# Designing a minibinder against a GTP-binding protein

Target, a GTP-binding protein or one domain of it: MKKYIVLITGSRSITERDKIFAKLDELLDPHEIETFIEGEAVGVDLISRDWCEINYVHITPMAIPKNYHTLYGKGAGNQRNQDMLNNALSLAKQKDLEVFGIALWDGSSTGTQDMIKRMKKAGINVNITLMGKPKTKRLL

Starting minibinder: MSEEELIKELRKKLKELKKVLEEVKDKNPDVAEEVQKVINMVELVIEAFEDGSGTLNVKREALKYAYDRATEFLEDYAEAKRQ

The two are predicted to dock like this:
């Protein structure tokens, strides 16, 4: 069986561990994963890291580098997202593997929306699952 | 309800959301920001279902989620206007 690379993105507000695990179990076979690239953010990233550890899946952690806030300001997370995508594409080319994208999105977070757009532009197949519920601001 | 019917209903909600955006964009920037987020999500979900290349993949559950979120926003907005 040829392996694949997983590239995950997801909202910091999604903390339902059982729902995240159930979705990853549905989408993925741990034995087929070359590596799981995640961004080390609270929520989806760190819970997905727990899933990888339980299932003996190799992890490529890609936290925002410490100097990115100085270099890019509010764009630090977006630059890290591009780095994750570039790394996934480079590994895929090197090893002749496919990249499979997973987005667990609360429908509101701009970082997850940004990463979905980047993955689509790159031609990566992305499963998008909507879950959680962001806090509603008062209207009027 | 079939997926085609749900997409049709979701497009109706999208029109209502865009009308709300026009009503509030010059009056209440915070509400405009919130409705724009709902619009963006609904548009992305519809795009993913209609994507012929298969690059974006969503399931029927995403359509229902988007419909429920749009409906809830519109009901909250209508309630806020009555007050």
């Amino acid at each position: 069986m040829k392996k694949y690379i997983v590239l995950i993105t997801g909202s910091r507000s999604i903390t339902e561990r059982d729902k995240i695990f159930a979705k990853l179990d549905e989408l993925l076979d741990p034995h087929e994963i070359e590596t799981f690239i995640e961004g080390e953010a609270v929520g989806v990233d760190l819970i997905s890291r727990d899933w990888c550890e339980i299932n003996y899946v190799h992890i490529t952690p890609m936290a925002i580098p410490k100097n990115y806030h100085t270099l890019y300001g509010k764009g630090a997370g977006n630059q890290r997202n591009q780095d994750m995508l570039n790394n996934a594409l480079s590994l895929a080319k090197q090893k002749d593997l496919e990249v499979f994208g997973i987005a667990l999105w609360d429908g509101s977070s701009t970082g997850t929306q940004d990463m979905i757009k980047r993955m689509k532009k790159a031609g990566i197949n992305v499963n998008i699952t909507l879950m959680g519920k962001p806090k509603t601001k008062r209207l009027l | 309800m079939s997926e085609e019917e749900l997409i049709k209903e979701l497009r109706k909600k999208l029109k209502e959301l865009k009308k709300v955006l026009e009503e509030v964009k010059d009056k209440n920037p915070d509400v405009a920001e919130e409705v724009q987020k709902v619009i963006n999500m609904v548009e992305l979900v519809i795009e993913a279902f209609e994507d012929g290349s298969g690059t974006l993949n969503v399931k029927r559950e995403a359509l229902k989620y988007a419909y429920d979120r749009a409906t809830e926003f519109l009901e909250d907005y209508a309630e806020a206007k009555r007050q």

All structures and binding outcomes described here are computed predictions, not measurements.

## The target's strand edge and W105 surface

N57H vs. the parent (the best design so far, initially the starting sequence): equivalent in predicted binding. Binder position 57 lies in a loop whose backbone hydrogen-bonds to the backbone of target strand residues V126 and I128. Histidine keeps this pairing and adds packing against V126. The pairing uses main-chain atoms, which probably explains the tolerance. The parent stays.

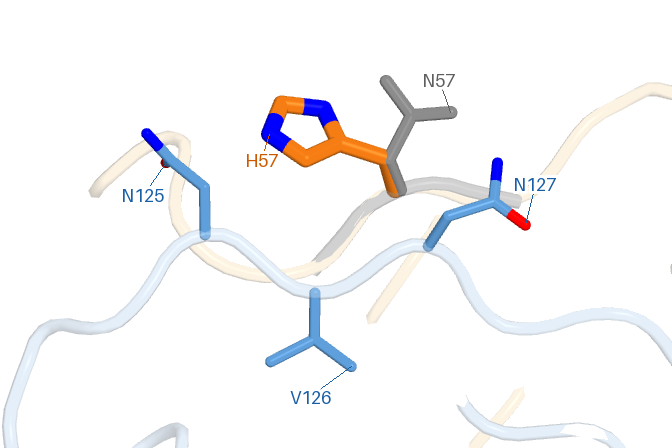
N57H beside target N125, V126 and N127, with the old side chain in gray, the new one in orange and target residues in blue. Throughout, dashed lines are the polar contacts of just the one model drawn; some don't hold up in repeat predictions, and the text doesn't count them.

Due to V31A and M41Q together, the predicted interaction is severely undermined. Both sit in binder helix 2. Alanine gives up most of valine's contact with target L139, while glutamine puts a polar amide where methionine lay against target W105 and G107, also reaching L130. Binder Y65 and R69 lose their hydrogen bonds to the target's D106 backbone. Poorer hydrophobic packing at either position could be responsible, and neither replacement is kept.

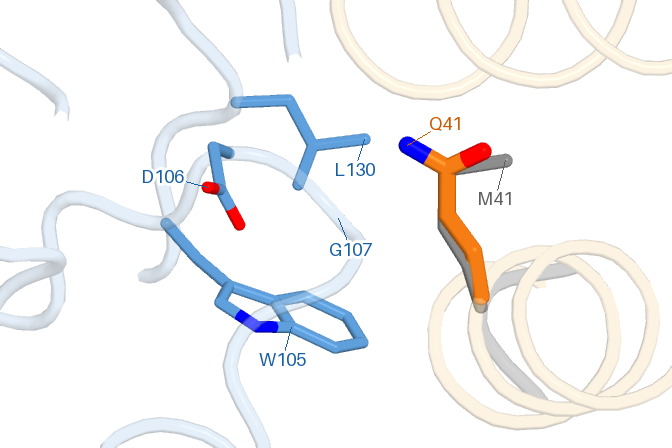
M41Q with target W105, D106, G107 and L130.

The variant with L44I and D51E outperforms the parent in predicted binding. In helix 2, isoleucine retains leucine's contact with target W105 and adds Q113. In the loop, glutamate just reaches target K120, where the shorter aspartate had no stable contact. Binder N40 and E47 also gain packing against target Q113 and K120, respectively. A closer helix fit or attraction to the lysine could contribute, and both replacements enter the new parent.

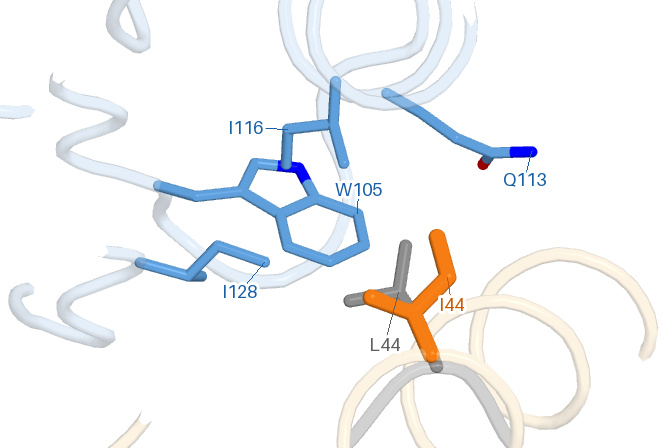
L44I with target W105, Q113, I116 and I128.

## The target's C-terminal stretch, from L130 onward

E34Q vs. the parent: equivalent predicted binding. Glutamate and glutamine at this helix 2 position both rest against target K137, suggesting that the contact does not depend on a negative charge. The parent keeps E34.

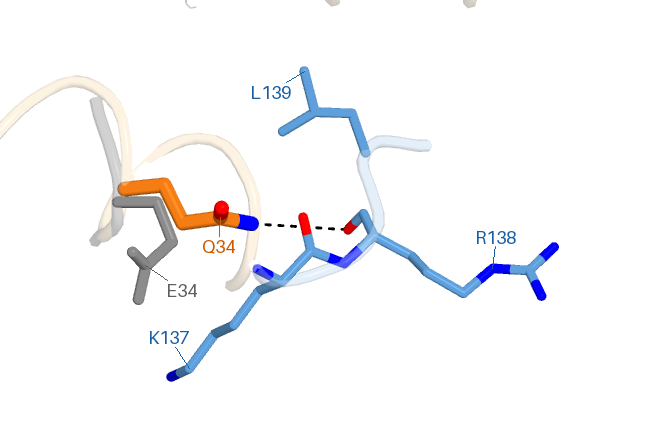
E34Q with target K137, R138 and L139.

Due to A62S, the modelled interaction is reinforced. Alanine in binder helix 3 only grazes target L130, whereas serine packs against it and hydrogen-bonds to its backbone. Elsewhere, binder V45 gains contact with target L130 and binder R69 bonds to target S108, while binder V58 leaves target I128. A small hydroxyl seems able to satisfy the strand's backbone without crowding it. This variant becomes the parent.

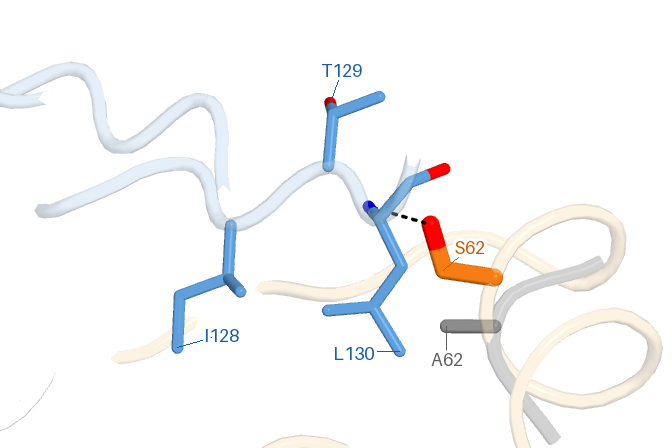
A62S with target I128, T129 and L130.

## Around the target's W105 and the adjoining loop

The variant with K37F and D76A parallels the parent in predicted binding. Lysine in helix 2 only brushes target G107 and S108, while phenylalanine lies against S108 and T110. Position 76 in helix 3 stays at the fringe of target L139. The added aromatic contact brings no evident net benefit, and the parent stands.

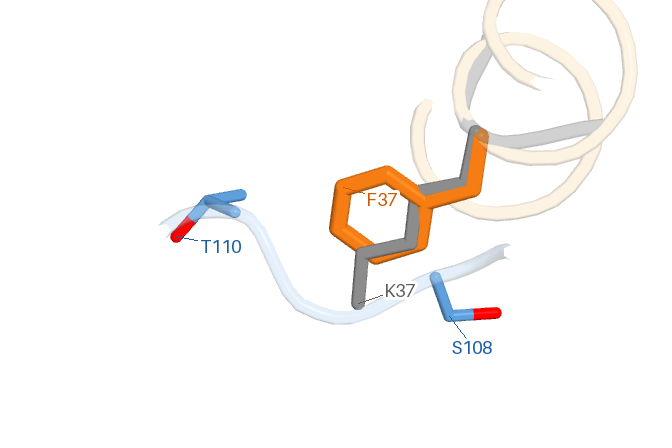
K37F with target S108 and T110.

D30A plus Y65F vs. the parent: computed binding is equivalent. Alanine removes a salt bridge from helix 2 to target K137. In helix 3, phenylalanine loses tyrosine's hydrogen bonds to the backbone of target D106 and G132 but still covers L130 and M131. The ring may therefore matter more than the hydroxyl. Neither replacement is carried forward.

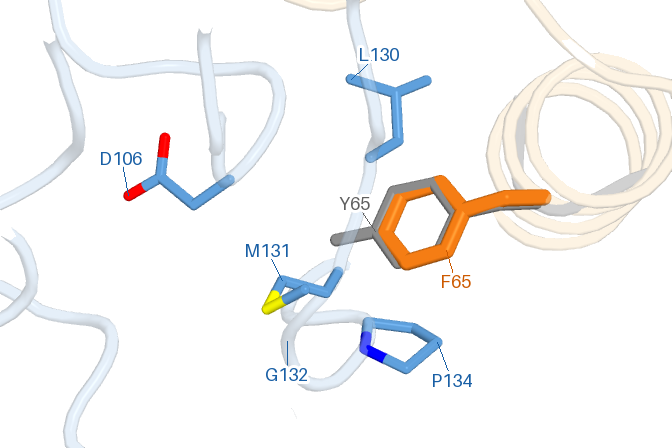
Y65F with target D106, L130, M131, G132 and P134.

With E34W and Y65F, the predicted interaction is undisturbed. Tryptophan rests against target K137 as glutamate did, finding no new partner despite its size. Phenylalanine again gives up the hydroxyl's hydrogen bonds, here packing against target L130, M131 and G132. This supports the idea that those bonds are dispensable. The parent is unchanged.

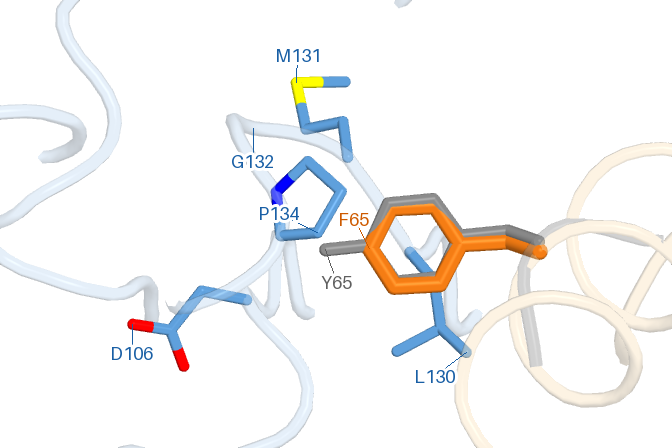
Y65F among target residues D106, L130, M131, G132 and P134.

The M41R variant's predicted binding falls far below the parent's. Methionine packs against target W105, G107 and L130. Arginine loses W105 and instead hydrogen-bonds to the target's D106 backbone, while binder Y65 loses its own bond there. Binder N40 and I44 also part from target Q113. A new hydrogen bond probably cannot repay the cost of placing a charge on this largely nonpolar surface, and M41 stays.

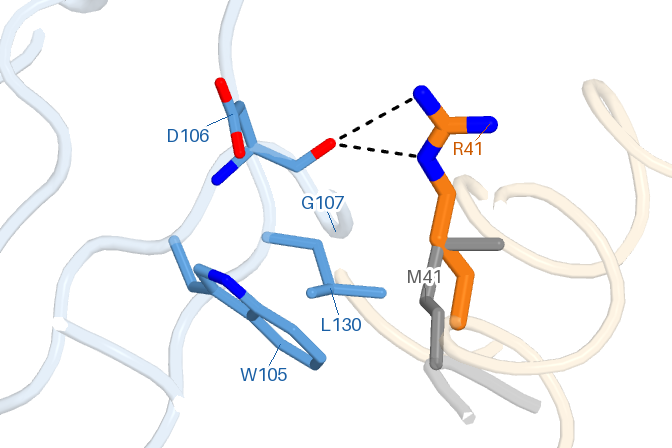
M41R with target W105, D106, G107 and L130.

I44V plus D76N vs. the parent: equivalent in modelled binding. The shorter valine holds on to target W105 but no longer reaches Q113. Asparagine, like aspartate, hardly meets target L139. Direct contact between binder position 44 and target Q113 thus appears optional. The parent is retained.

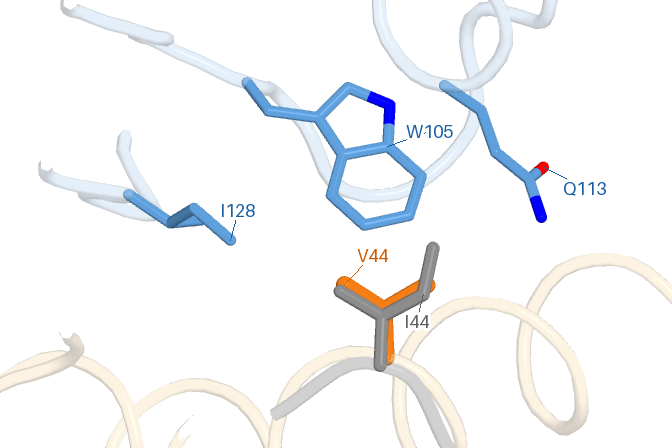
I44V with target W105, Q113 and I128.

## Along the target's strand, from N125 to L130

With K37R and T55I, the computed interaction is essentially undisturbed. Arginine turns lysine's glancing contact into a hydrogen bond with the target's S108 backbone. In the binder loop, isoleucine keeps threonine's backbone pairing with target V126 and its packing against G123 and I124, and adds K120. Binder R69 meanwhile loses its bond to target S108. The extra contacts yield no clear gain, and the pair is not adopted.

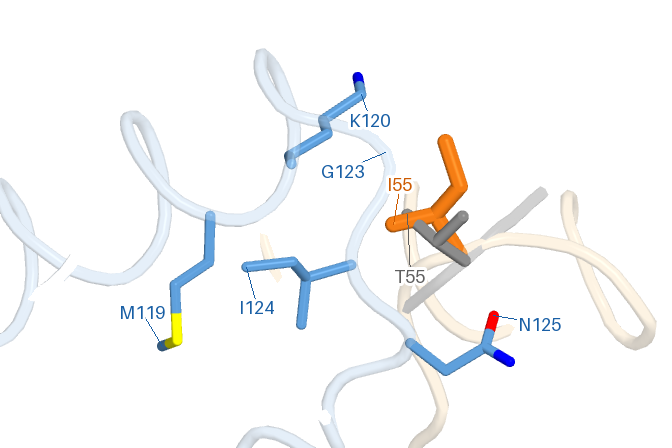
T55I with target M119, K120, G123, I124 and N125.

The variant with G54Y and N57F underperforms the parent in predicted binding. Tyrosine, like the loop glycine it replaces, scarcely contacts target N125. Phenylalanine preserves the backbone pairing but trades asparagine's hydrogen bond to target N127 for packing against F100, V126 and N127. Lost glycine flexibility or the bulk of the new rings might explain the decline, but the effects cannot be separated. Both replacements are dropped.

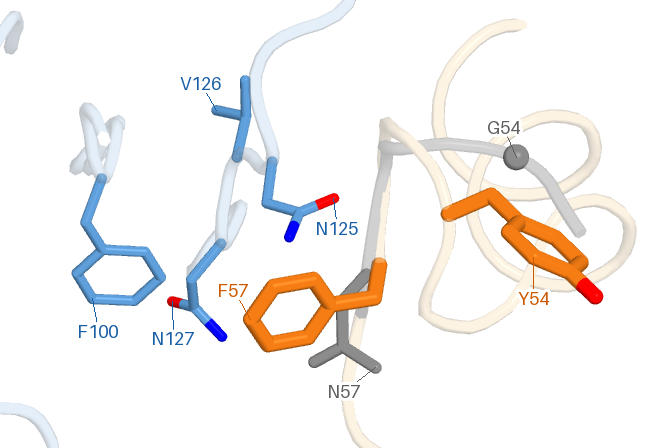
N57F and G54Y with target F100, N125, V126 and N127.

S62N vs. the parent: predicted to bind far more weakly. Asparagine keeps serine's packing and backbone hydrogen bond at target L130, and even adds a bond to the I128 backbone. Binder R69 loses its bond to target S108, but earlier variants tolerate that. The contacts do not explain so large a drop, though the larger amide may fit poorly this close to the strand. Serine stays.

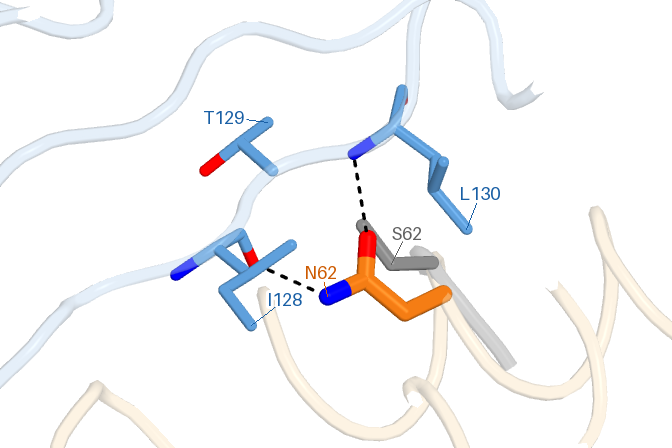
S62N with target I128, T129 and L130.

Due to S62V, the predicted interaction is badly undermined. Valine still touches target L130, but its side chain cannot hydrogen-bond to the backbone. Binder V45 loses target L130, and binder Y65 loses its contacts with target D106 and M131. Since alanine, asparagine and valine all trail serine, the site seems to favor a residue that is both small and able to hydrogen-bond. The parent keeps S62.

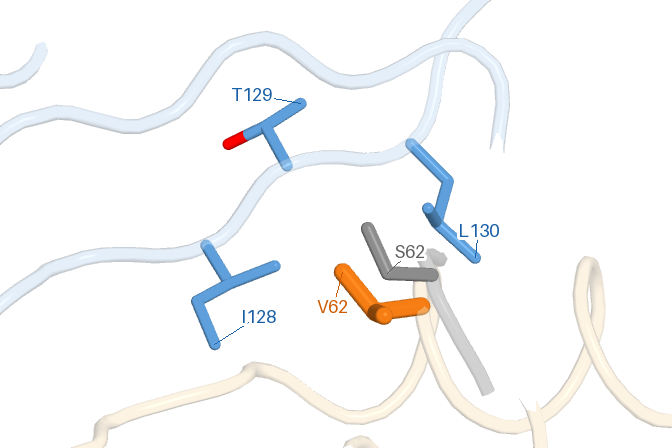
S62V with target I128, T129 and L130.

## Binder helix 2 and the following loop

The variant with I44L and L63I matches the parent in predicted binding. The restored leucine stays against target W105 and exchanges Q113 for I116 and I128. Position 63 in helix 3 has no lasting target contact with either side chain. This cautions against crediting isoleucine alone for the earlier gain from L44I and D51E. The parent stands.

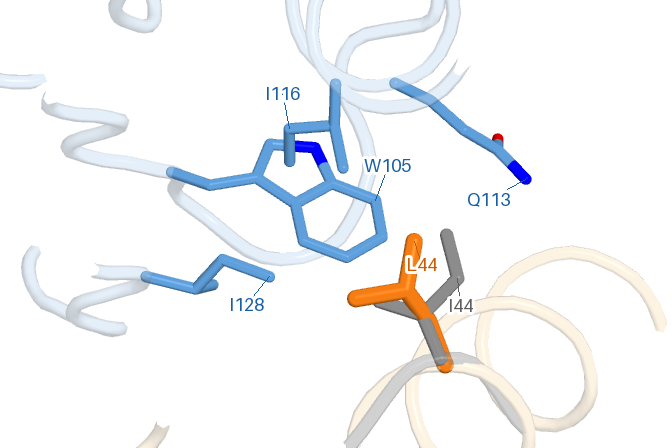
I44L with target W105, Q113, I116 and I128.

V31E plus E33D vs. the parent: expected binding is equivalent. Glutamate at binder position 31 lies against target R138 and L139, where valine met L139 and L140. The shorter aspartate at position 33 loses the salt bridge to target K137. This part of helix 2 appears forgiving, but neither replacement is kept.

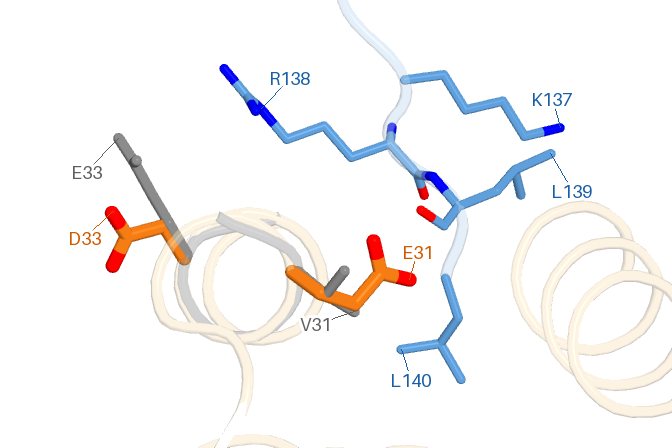
V31E and E33D with target K137, R138, L139 and L140.

T55A leaves the modelled interaction undisturbed. Alanine gives up threonine's packing against target G123 and I124, touches K120 instead, and maintains the backbone pairing with V126. Threonine, isoleucine and alanine all fare similarly, which suggests that the main chain does most of the work here. The parent keeps T55.

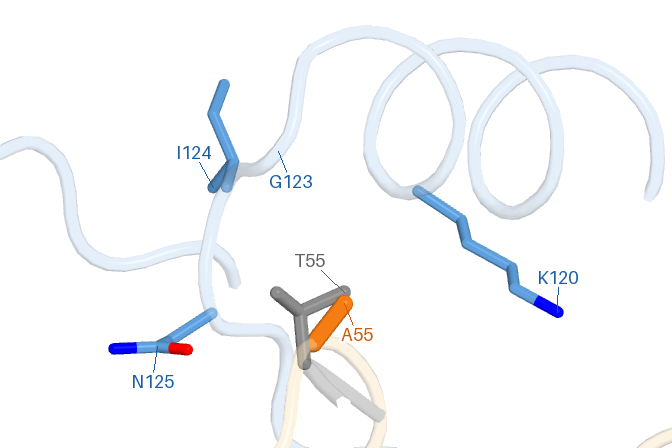
T55A with target K120, G123, I124 and N125.

## The interface as a whole

The best design carries L44I, D51E and A62S. It is predicted to bind far better than the starting design, and its interface is modelled with confidence.

Final minibinder: MSEEELIKELRKKLKELKKVLEEVKDKNPDVAEEVQKVINMVEIVIEAFEEGSGTLNVKRESLKYAYDRATEFLEDYAEAKRQ

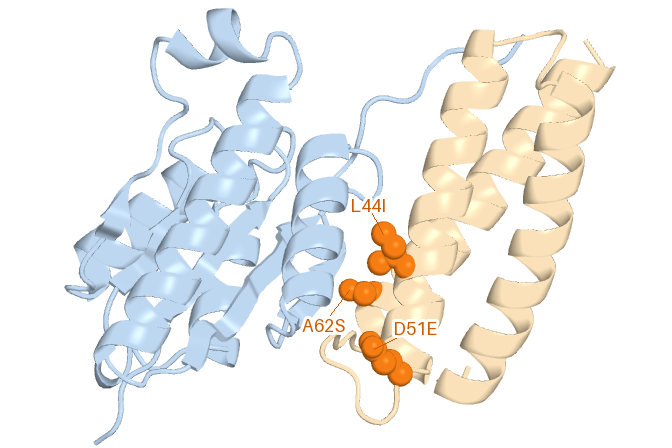
The final complex, with the target in pale blue, the binder in pale orange and side chains that differ from the start as orange spheres.

The predictions favor nonpolar packing on the target's W105 and L130 surface, combined with hydrogen bonds to the adjacent strand. Binder positions 41 and 62 are the most sensitive of those tested. Methionine is preferred at 41, where variants carrying a polar or charged residue fare much worse. Serine is preferred at 62, probably because it bonds to the target backbone while taking little room. Binder position 44 accepts leucine, isoleucine or valine against target W105. Binder E47 and E51 place negative charge near target K120, although neither is tested alone.

In the binder loop, the predictions favor preserving the backbone pairing of positions 55 and 57 with target V126 and I128, with some freedom in the side chains. Binder position 65 accepts tyrosine or phenylalanine over target L130 and M131, and individual salt bridges to target K137 appear expendable. The changes to avoid in the binder are arginine at 41, M41Q combined with V31A, larger or branched residues at 62, and aromatic residues at 54 and 57 together. At 41 and 62, a side chain that fits seems to count for more than an extra hydrogen bond.